Mutations in a minibinder against a bacterial glyoxalase-like protein

A histidine sits on a strand within the binding site of this target, a bacterial protein predicted to be an enzyme related to lactoylglutathione lyase. Around it lie tyrosines and aliphatic side chains, bordered by loops that carry prolines and charged residues.

The target sequence is: MSRIIHFEIPTNDPAASIKFYETVLGWKFEKYPGPMDYWLISTGDRNLPGIDGGLSGAADDFKTTVNTAEVDNLDETFKLVQANGGQVITAKNLIPGVGWIAYIRDPGGTVLGLLEPLPGRPVRPTQE

The starting minibinder, 87 residues long, is: QTFRAAQTLEELEKAMEEGIKDMRKNFEKQVEEILEEAEEEGGTEEAIEEAAERISDASGFLNLAIENIISLVIDAYRDAQKAAANQ

Folding the sequences together gives this model.
Amino acid sequence: MSRIIHFEIPTNDPAASIKFYETVLGWKFEKYPGPMDYWLISTGDRNLPGIDGGLSGAADDFKTTVNTAEVDNLDETFKLVQANGGQVITAKNLIPGVGWIAYIRDPGGTVLGLLEPLPGRPVRPTQE
Amino acid sequence: QTFRAAQTLEELEKAMEEGIKDMRKNFEKQVEEILEEAEEEGGTEEAIEEAAERISDASGFLNLAIENIISLVIDAYRDAQKAAANQ
């Protein structure tokens, strides 16, 4: 079984979205420096259960939230995706210090990210 | 633990830059493969239109992937700092 480990929310109005999520959910936003319209999202204390994400002002490329699931092996997962009516959209790409990332589309047209962690990566802390 | 915060931050920035550079190279290779497949299919208008759609999709995912590199690398760095503080 594979858990969701990251999410990305697109928005056409970053200021409005940030204010909304801060007010309604208490999320915290940190603008990534530079020209990208990208914010890091903290959804809570890192010692508590949950996942963090990102807010993208480049919403023209994506209209809906894109979740990322962690998998044991991308190449084996790609075989399953293709055998079960899905589409592999991107090759796997290295994120140094983290793992390999790729994107797929399910048979209903929904995009999902996949992350294979690097071998020997430390076991994640158990949540209380 | 011999790392200072500034040295660790420089390593983080380098990891992000390397990941982004590799992502762009892989995107360029994907574009070349898509175009080669369209020519192998006879270079028809239908094959070219399908290739253009595939390239457009890949370009949108390149932007998404770059944003994920940023957030996931920063998360890994912060998790590592937390683990070191607990040592």

All structures here are modeled, so every effect on binding is a prediction and not a measurement.

The starting binder lays its second helix across the target's strands, with Asn68 and Ser71 hydrogen bonding to that histidine, target His6. The first helix adds contacts with target Tyr32, Asn93 and Pro96. Each step mutates the incumbent, meaning the best design so far, and is judged against it.

With Asp79 to Trp, predicted engagement of the target is about unchanged. This second-helix aspartate forms a salt bridge with target Arg46, whereas tryptophan rests against target Arg46, Arg124 and Pro125. The added packing may offset the lost charge pair. The starting design remains the incumbent.

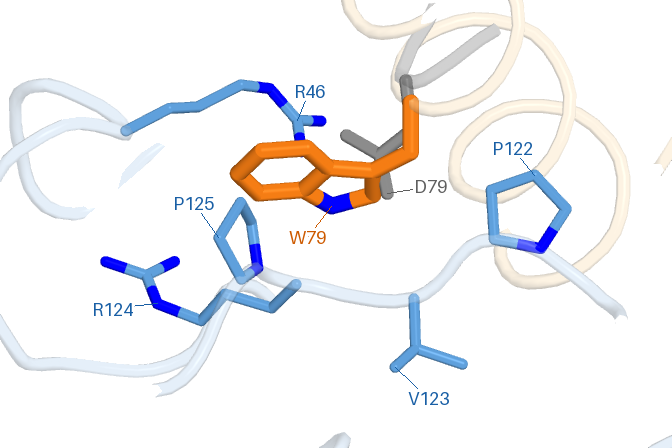
Asp79 to Trp, with the old side chain gray, the new one orange, and target residues including Arg46, Arg124 and Pro125 blue. In every panel, a dashed line is a polar contact in that particular model; some don't hold up in repeat predictions, and the text doesn't count them.

Introducing Leu64 to Glu is expected to lower binding. The leucine reaches from the second helix to target Glu8, Phe62, Val66 and Tyr103. The variant cannot be placed reliably on the target, so its contacts are unknown, but a carboxylate probably fits poorly in a mostly nonpolar pocket that already holds an acid. Leu64 stays.

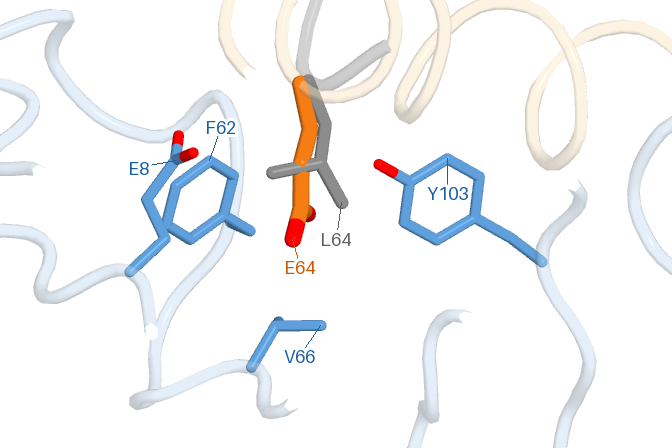
Leu64 to Glu, with target Glu8, Phe62, Val66 and Tyr103.

After Val73 to Met, computed affinity is greatly improved. Valine, on the second helix, only grazes target Ile95, Pro96 and Val98, while methionine settles against Ile95 and Pro96. Its longer, flexible side chain likely fills a gap there. A few contacts disappear elsewhere, including binder Ala15 on target Pro96, yet this variant becomes the incumbent.

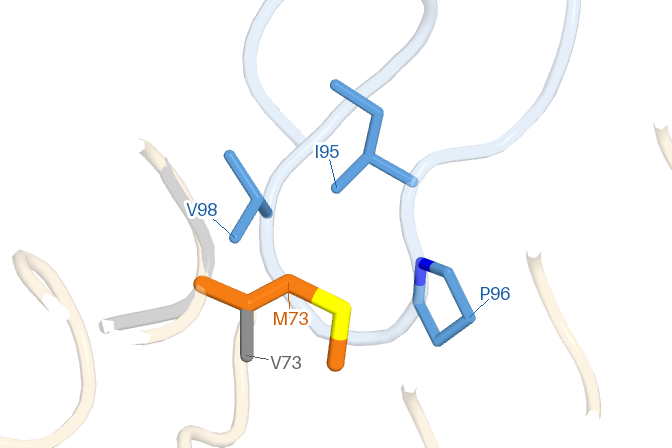
Val73 to Met, with target Ile95, Pro96 and Val98.

Modeled engagement by the Met73 to Tyr variant wanes. Tyrosine keeps the contact with target Ile95, reaches Val98 and hydrogen bonds to the backbone of Pro96. However, binder Asn68 and Ser71 both lose their hydrogen bonds to target His6, suggesting that the rigid ring disturbs the seating of the helix. Met73 is kept.

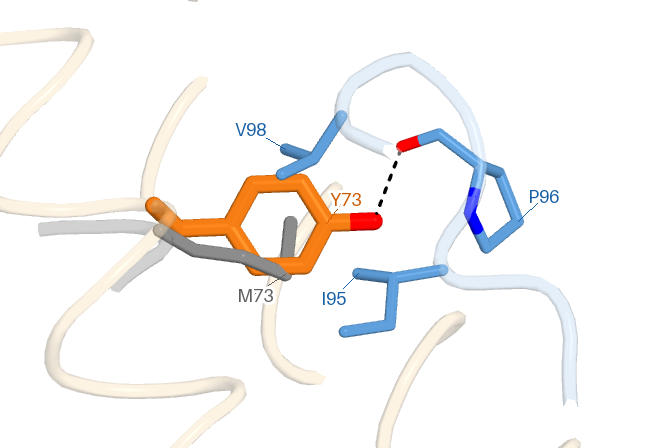
Met73 to Tyr, with target Ile95, Pro96 and Val98.

Introducing Leu72 to Ile is predicted to leave binding roughly intact. Both side chains lie against target His6, and isoleucine also meets target Ile95. This second-helix position appears to accept either branching pattern, and the incumbent keeps its leucine.

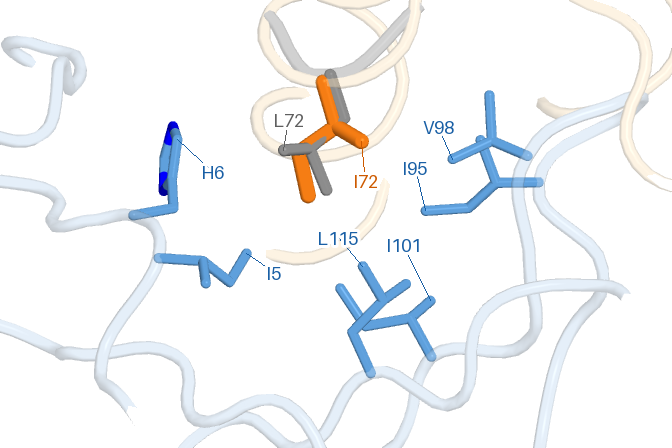
Leu72 to Ile, with target residues including His6, Ile95 and Leu115.

Predicted affinity after Phe61 to Asp is sharply reduced. In the incumbent, this second-helix ring covers target Ile89 and Val111. The aspartate variant yields no dependable model of the complex, but a short, charged side chain would presumably leave that hydrophobic patch uncovered and be costly to bury. Phe61 stays.

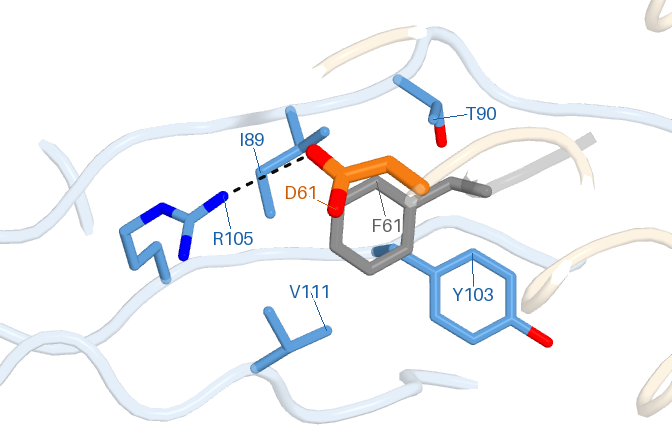
Phe61 to Asp, with target Ile89, Thr90, Tyr103, Arg105 and Val111.

Computed engagement by the Met73 to Lys variant falls steeply. Lysine still lies along target Ile95, but exchanges packing on target Pro96 for a hydrogen bond to its backbone. Since lysine is also long and flexible, the likely lesson is that this position needs nonpolar character as well as reach. The incumbent stands.

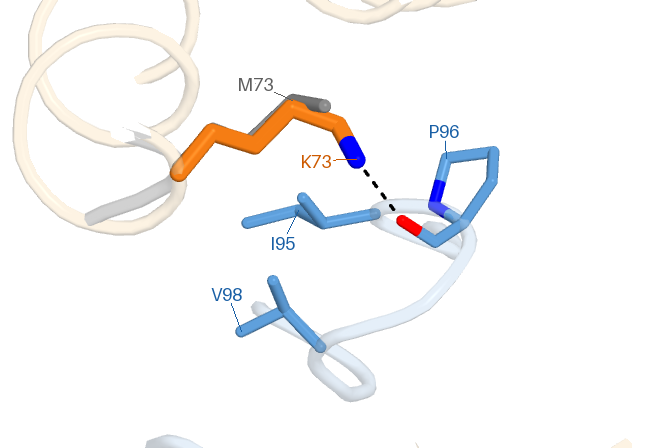
Met73 to Lys, with target Ile95, Pro96 and Val98.

Introducing Met16 to Gln is expected to leave binding much as it is. The first-helix methionine leans on target Tyr32, which glutamine hardly reaches. Binder Ile74 also loses touch with that tyrosine, and contacts around target Arg46 rearrange. The methionine contact seems to contribute little, and the mutation is not carried forward.

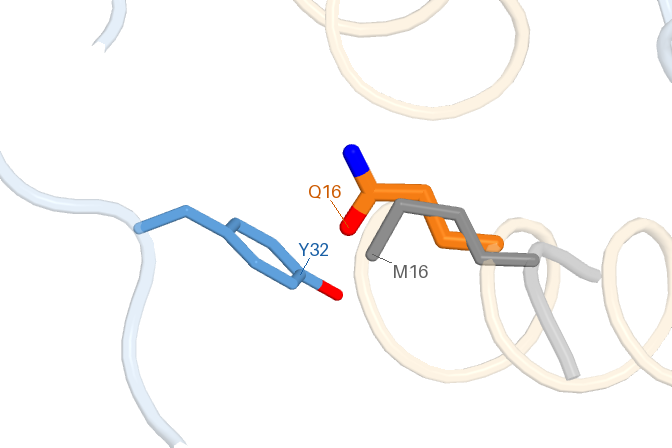
Met16 to Gln, with target Tyr32.

After Gly60 to Ala, modeled affinity is essentially unchanged. The added methyl group on the second helix contacts target Asp61, which glycine only brushes. A small nonpolar contact with an acidic loop residue probably offers little, and Gly60 is retained.

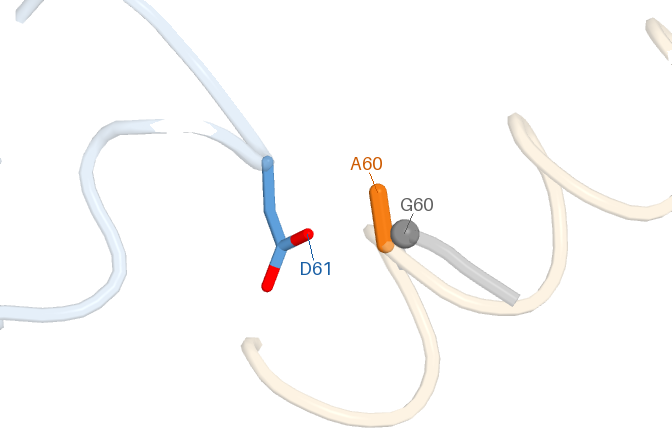
Gly60 to Ala, with target Asp61.

Predicted engagement by the Arg4 to Tyr variant holds about level. Arginine, in the binder's N-terminal loop, scarcely meets target Gly97, while the tyrosine residue forms a backbone-to-backbone hydrogen bond with it. That bond does not involve the aromatic ring and brings no clear benefit. Arg4 stays.

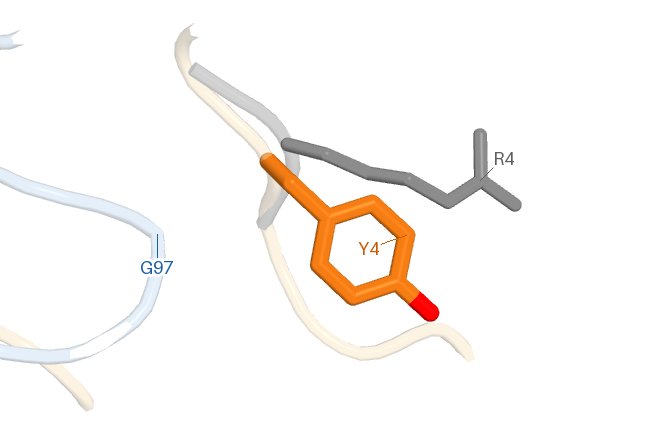
Arg4 to Tyr, with target Gly97.

Introducing Ile74 to Trp is computed to leave binding about the same. Isoleucine, on the second helix, touches target Tyr32 and Leu40, and tryptophan keeps only Leu40. There seems to be room for a larger hydrophobic group but no reward for it, so the incumbent is unchanged.

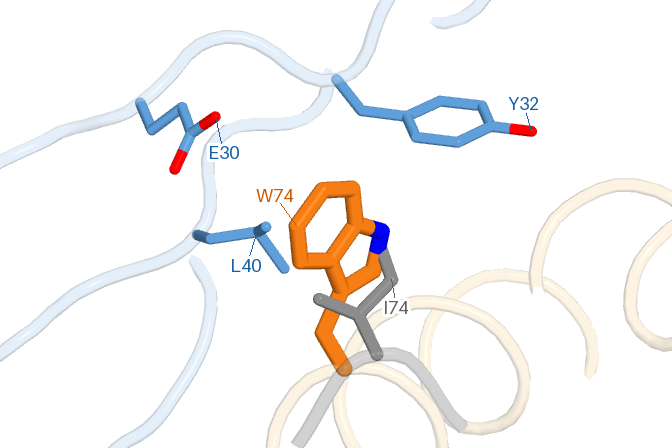
Ile74 to Trp, with target Glu30, Tyr32 and Leu40.

The next step pairs Arg4 to Lys with Ala5 to Ile, and predicted affinity hardly moves. Lys4 makes the same backbone hydrogen bond to target Gly97 that tyrosine does. Ala5 only skims Gly97, and the bulkier Ile5 does no more than skim Gly97 and Val98 of the target. Neither loop mutation is kept.

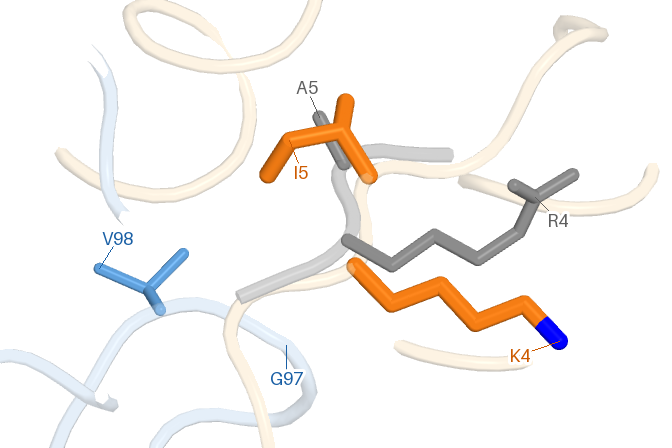
Arg4 to Lys and Ala5 to Ile, with target Gly97 and Val98.

Modeled engagement by the Gly19 to Ile variant wanes severely. The first-helix glycine makes only glancing contact with target Pro96, whereas isoleucine presses against it. Binder Phe3 gains contacts with target Leu94 and Gly97, and binder Asn26 loses its hydrogen bond to target Asn93. These changes do not readily explain so large a drop, though a branched side chain may crowd the target loop. Gly19 stays.

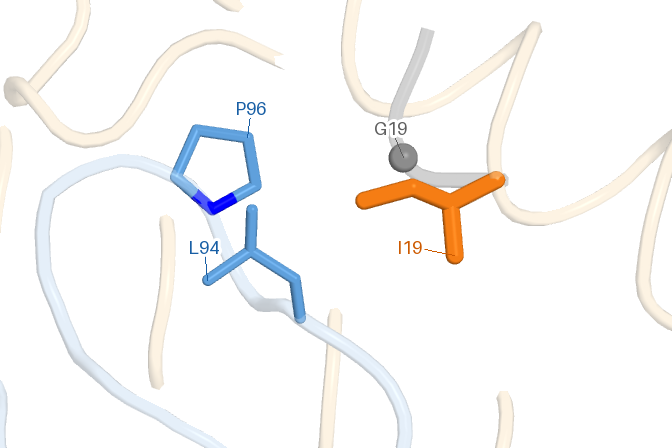
Gly19 to Ile, with target Leu94 and Pro96.

Introducing Phe3 to Val together with Asp79 to Lys is predicted to lower binding. In the incumbent, Phe3 of the N-terminal loop rests on target Arg121 and Pro122 and shares a backbone hydrogen bond with Pro119, but valine finds no lasting contact. Lys79 replaces the salt bridge to target Arg46 with a like charge nearby. Either mutation could be responsible, and both are dropped.

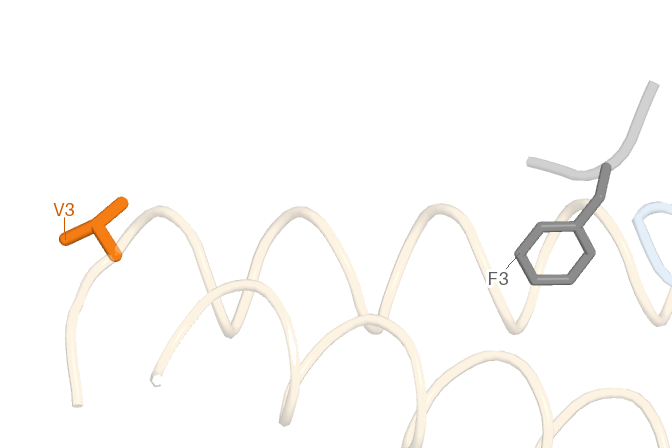
Phe3 to Val, with the old binder overlaid on the new pose and no target residue near enough to draw.

After Thr2 to Ile and Glu67 to Ser, computed affinity is reduced. Thr2 lies at the fringe of target Leu118 and Pro119, while Ile2 meets target Leu94. On the second helix, Ser67 keeps the contacts with target Tyr38 and removes a like charge near target Glu8, but gives up packing on Met36 and a hydrogen bond to Ser56. Serine may be too short, although this step does not separate the two mutations. Neither is kept.

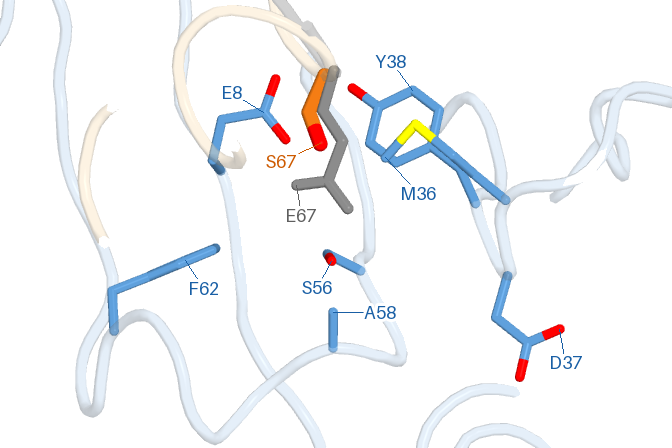
Glu67 to Ser, with target residues including Glu8, Met36, Tyr38 and Ser56.

Predicted engagement by the Ile69 to Leu variant intensifies. Both isomers contact target Ile95 from the second helix, and binder Phe61 regains a contact with target Thr90. The contacts alone say little about the gain, but leucine generally suits a helix better and may fit this surface more comfortably. Leu69 joins Met73 in the new incumbent.

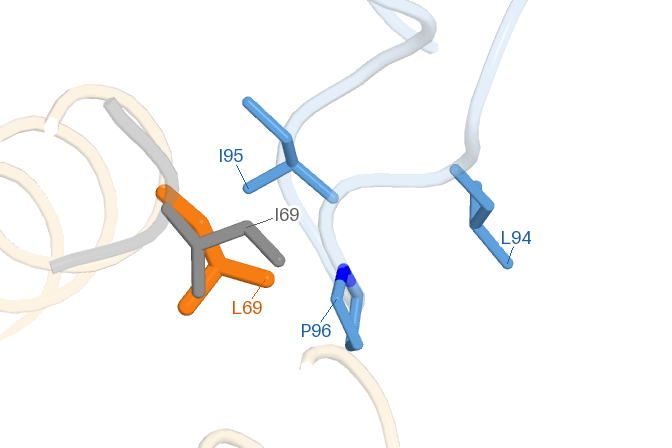
Ile69 to Leu, with target Leu94, Ile95 and Pro96.

Introducing Phe3 to Tyr with Glu67 to Lys is expected to raise binding. Like phenylalanine, Tyr3 lies against target Val98, Leu118, Arg121 and Pro122 and holds the backbone bond to Pro119. Lys67 preserves the glutamate's contacts with target Met36, Tyr38 and Ser56, removes the like charge near Glu8 and forms a salt bridge with target Asp61. Binder Asn68 loses its bond to target His6. The charge reversal is a plausible explanation, but neither mutation is tested alone. Both enter the incumbent.

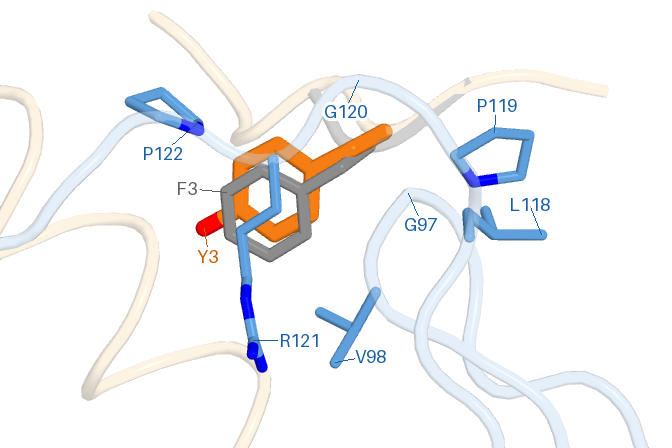
Phe3 to Tyr, with target residues including Val98, Leu118, Pro119, Arg121 and Pro122.

After Met73 to Phe and Asp75 to Gln, modeled affinity is greatly reduced. Phenylalanine touches target Pro96 but no longer Ile95. Gln75 still lies against target Arg46 and sheds a like charge near target Asp52, but forfeits the salt bridge to Arg46. Binder Tyr3 also loses its hold on target Val98, Leu118 and Pro119. A stiff ring and a missing charge pair may both contribute, and neither mutation is kept.

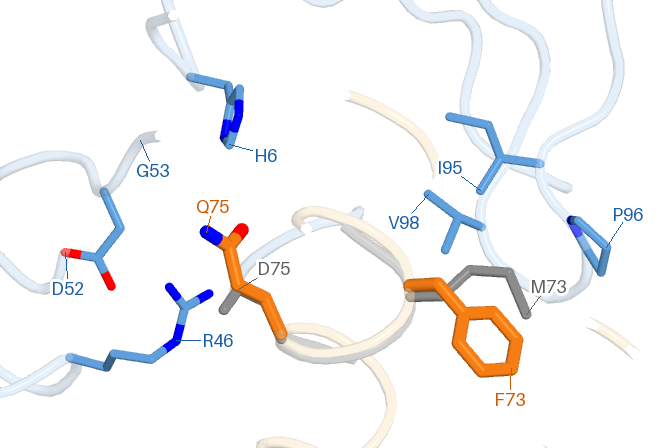
Met73 to Phe and Asp75 to Gln, with target residues including Arg46, Asp52, Ile95 and Pro96.

The best design overall carries Phe3 to Tyr, Glu67 to Lys, Ile69 to Leu and Val73 to Met. It is predicted to bind far better than the start, and its interface is modeled with confidence.

Its sequence is: QTYRAAQTLEELEKAMEEGIKDMRKNFEKQVEEILEEAEEEGGTEEAIEEAAERISDASGFLNLAIKNLISLMIDAYRDAQKAAANQ

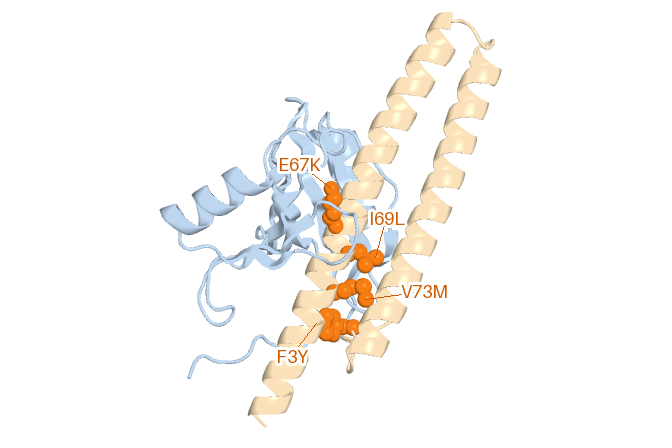
The final complex, with the target pale blue, the binder pale orange and side chains that differ from the start as orange spheres.

For this target, the predictions favor a binder whose second helix presents well-fitted hydrophobic side chains: phenylalanine at 61 over target Ile89 and Val111, leucine at 64 beside target Phe62 and Val66, and leucine at 69 with a flexible methionine at 73 against target Ile95 and Pro96. They also favor an aromatic residue at binder position 3, a long lysine at 67 near the target's acidic residues and aspartate at 75 facing target Arg46, although that evidence comes from paired mutations. Binder positions 4, 5, 16, 60, 72 and 74 tolerate the replacements tried, as 79 tolerates tryptophan. The predictions argue against acids at binder positions 61 and 64, a short, charged or aromatic side chain at 73 and bulk at 19, and more tentatively against a short residue at 67 or a positive charge at 79.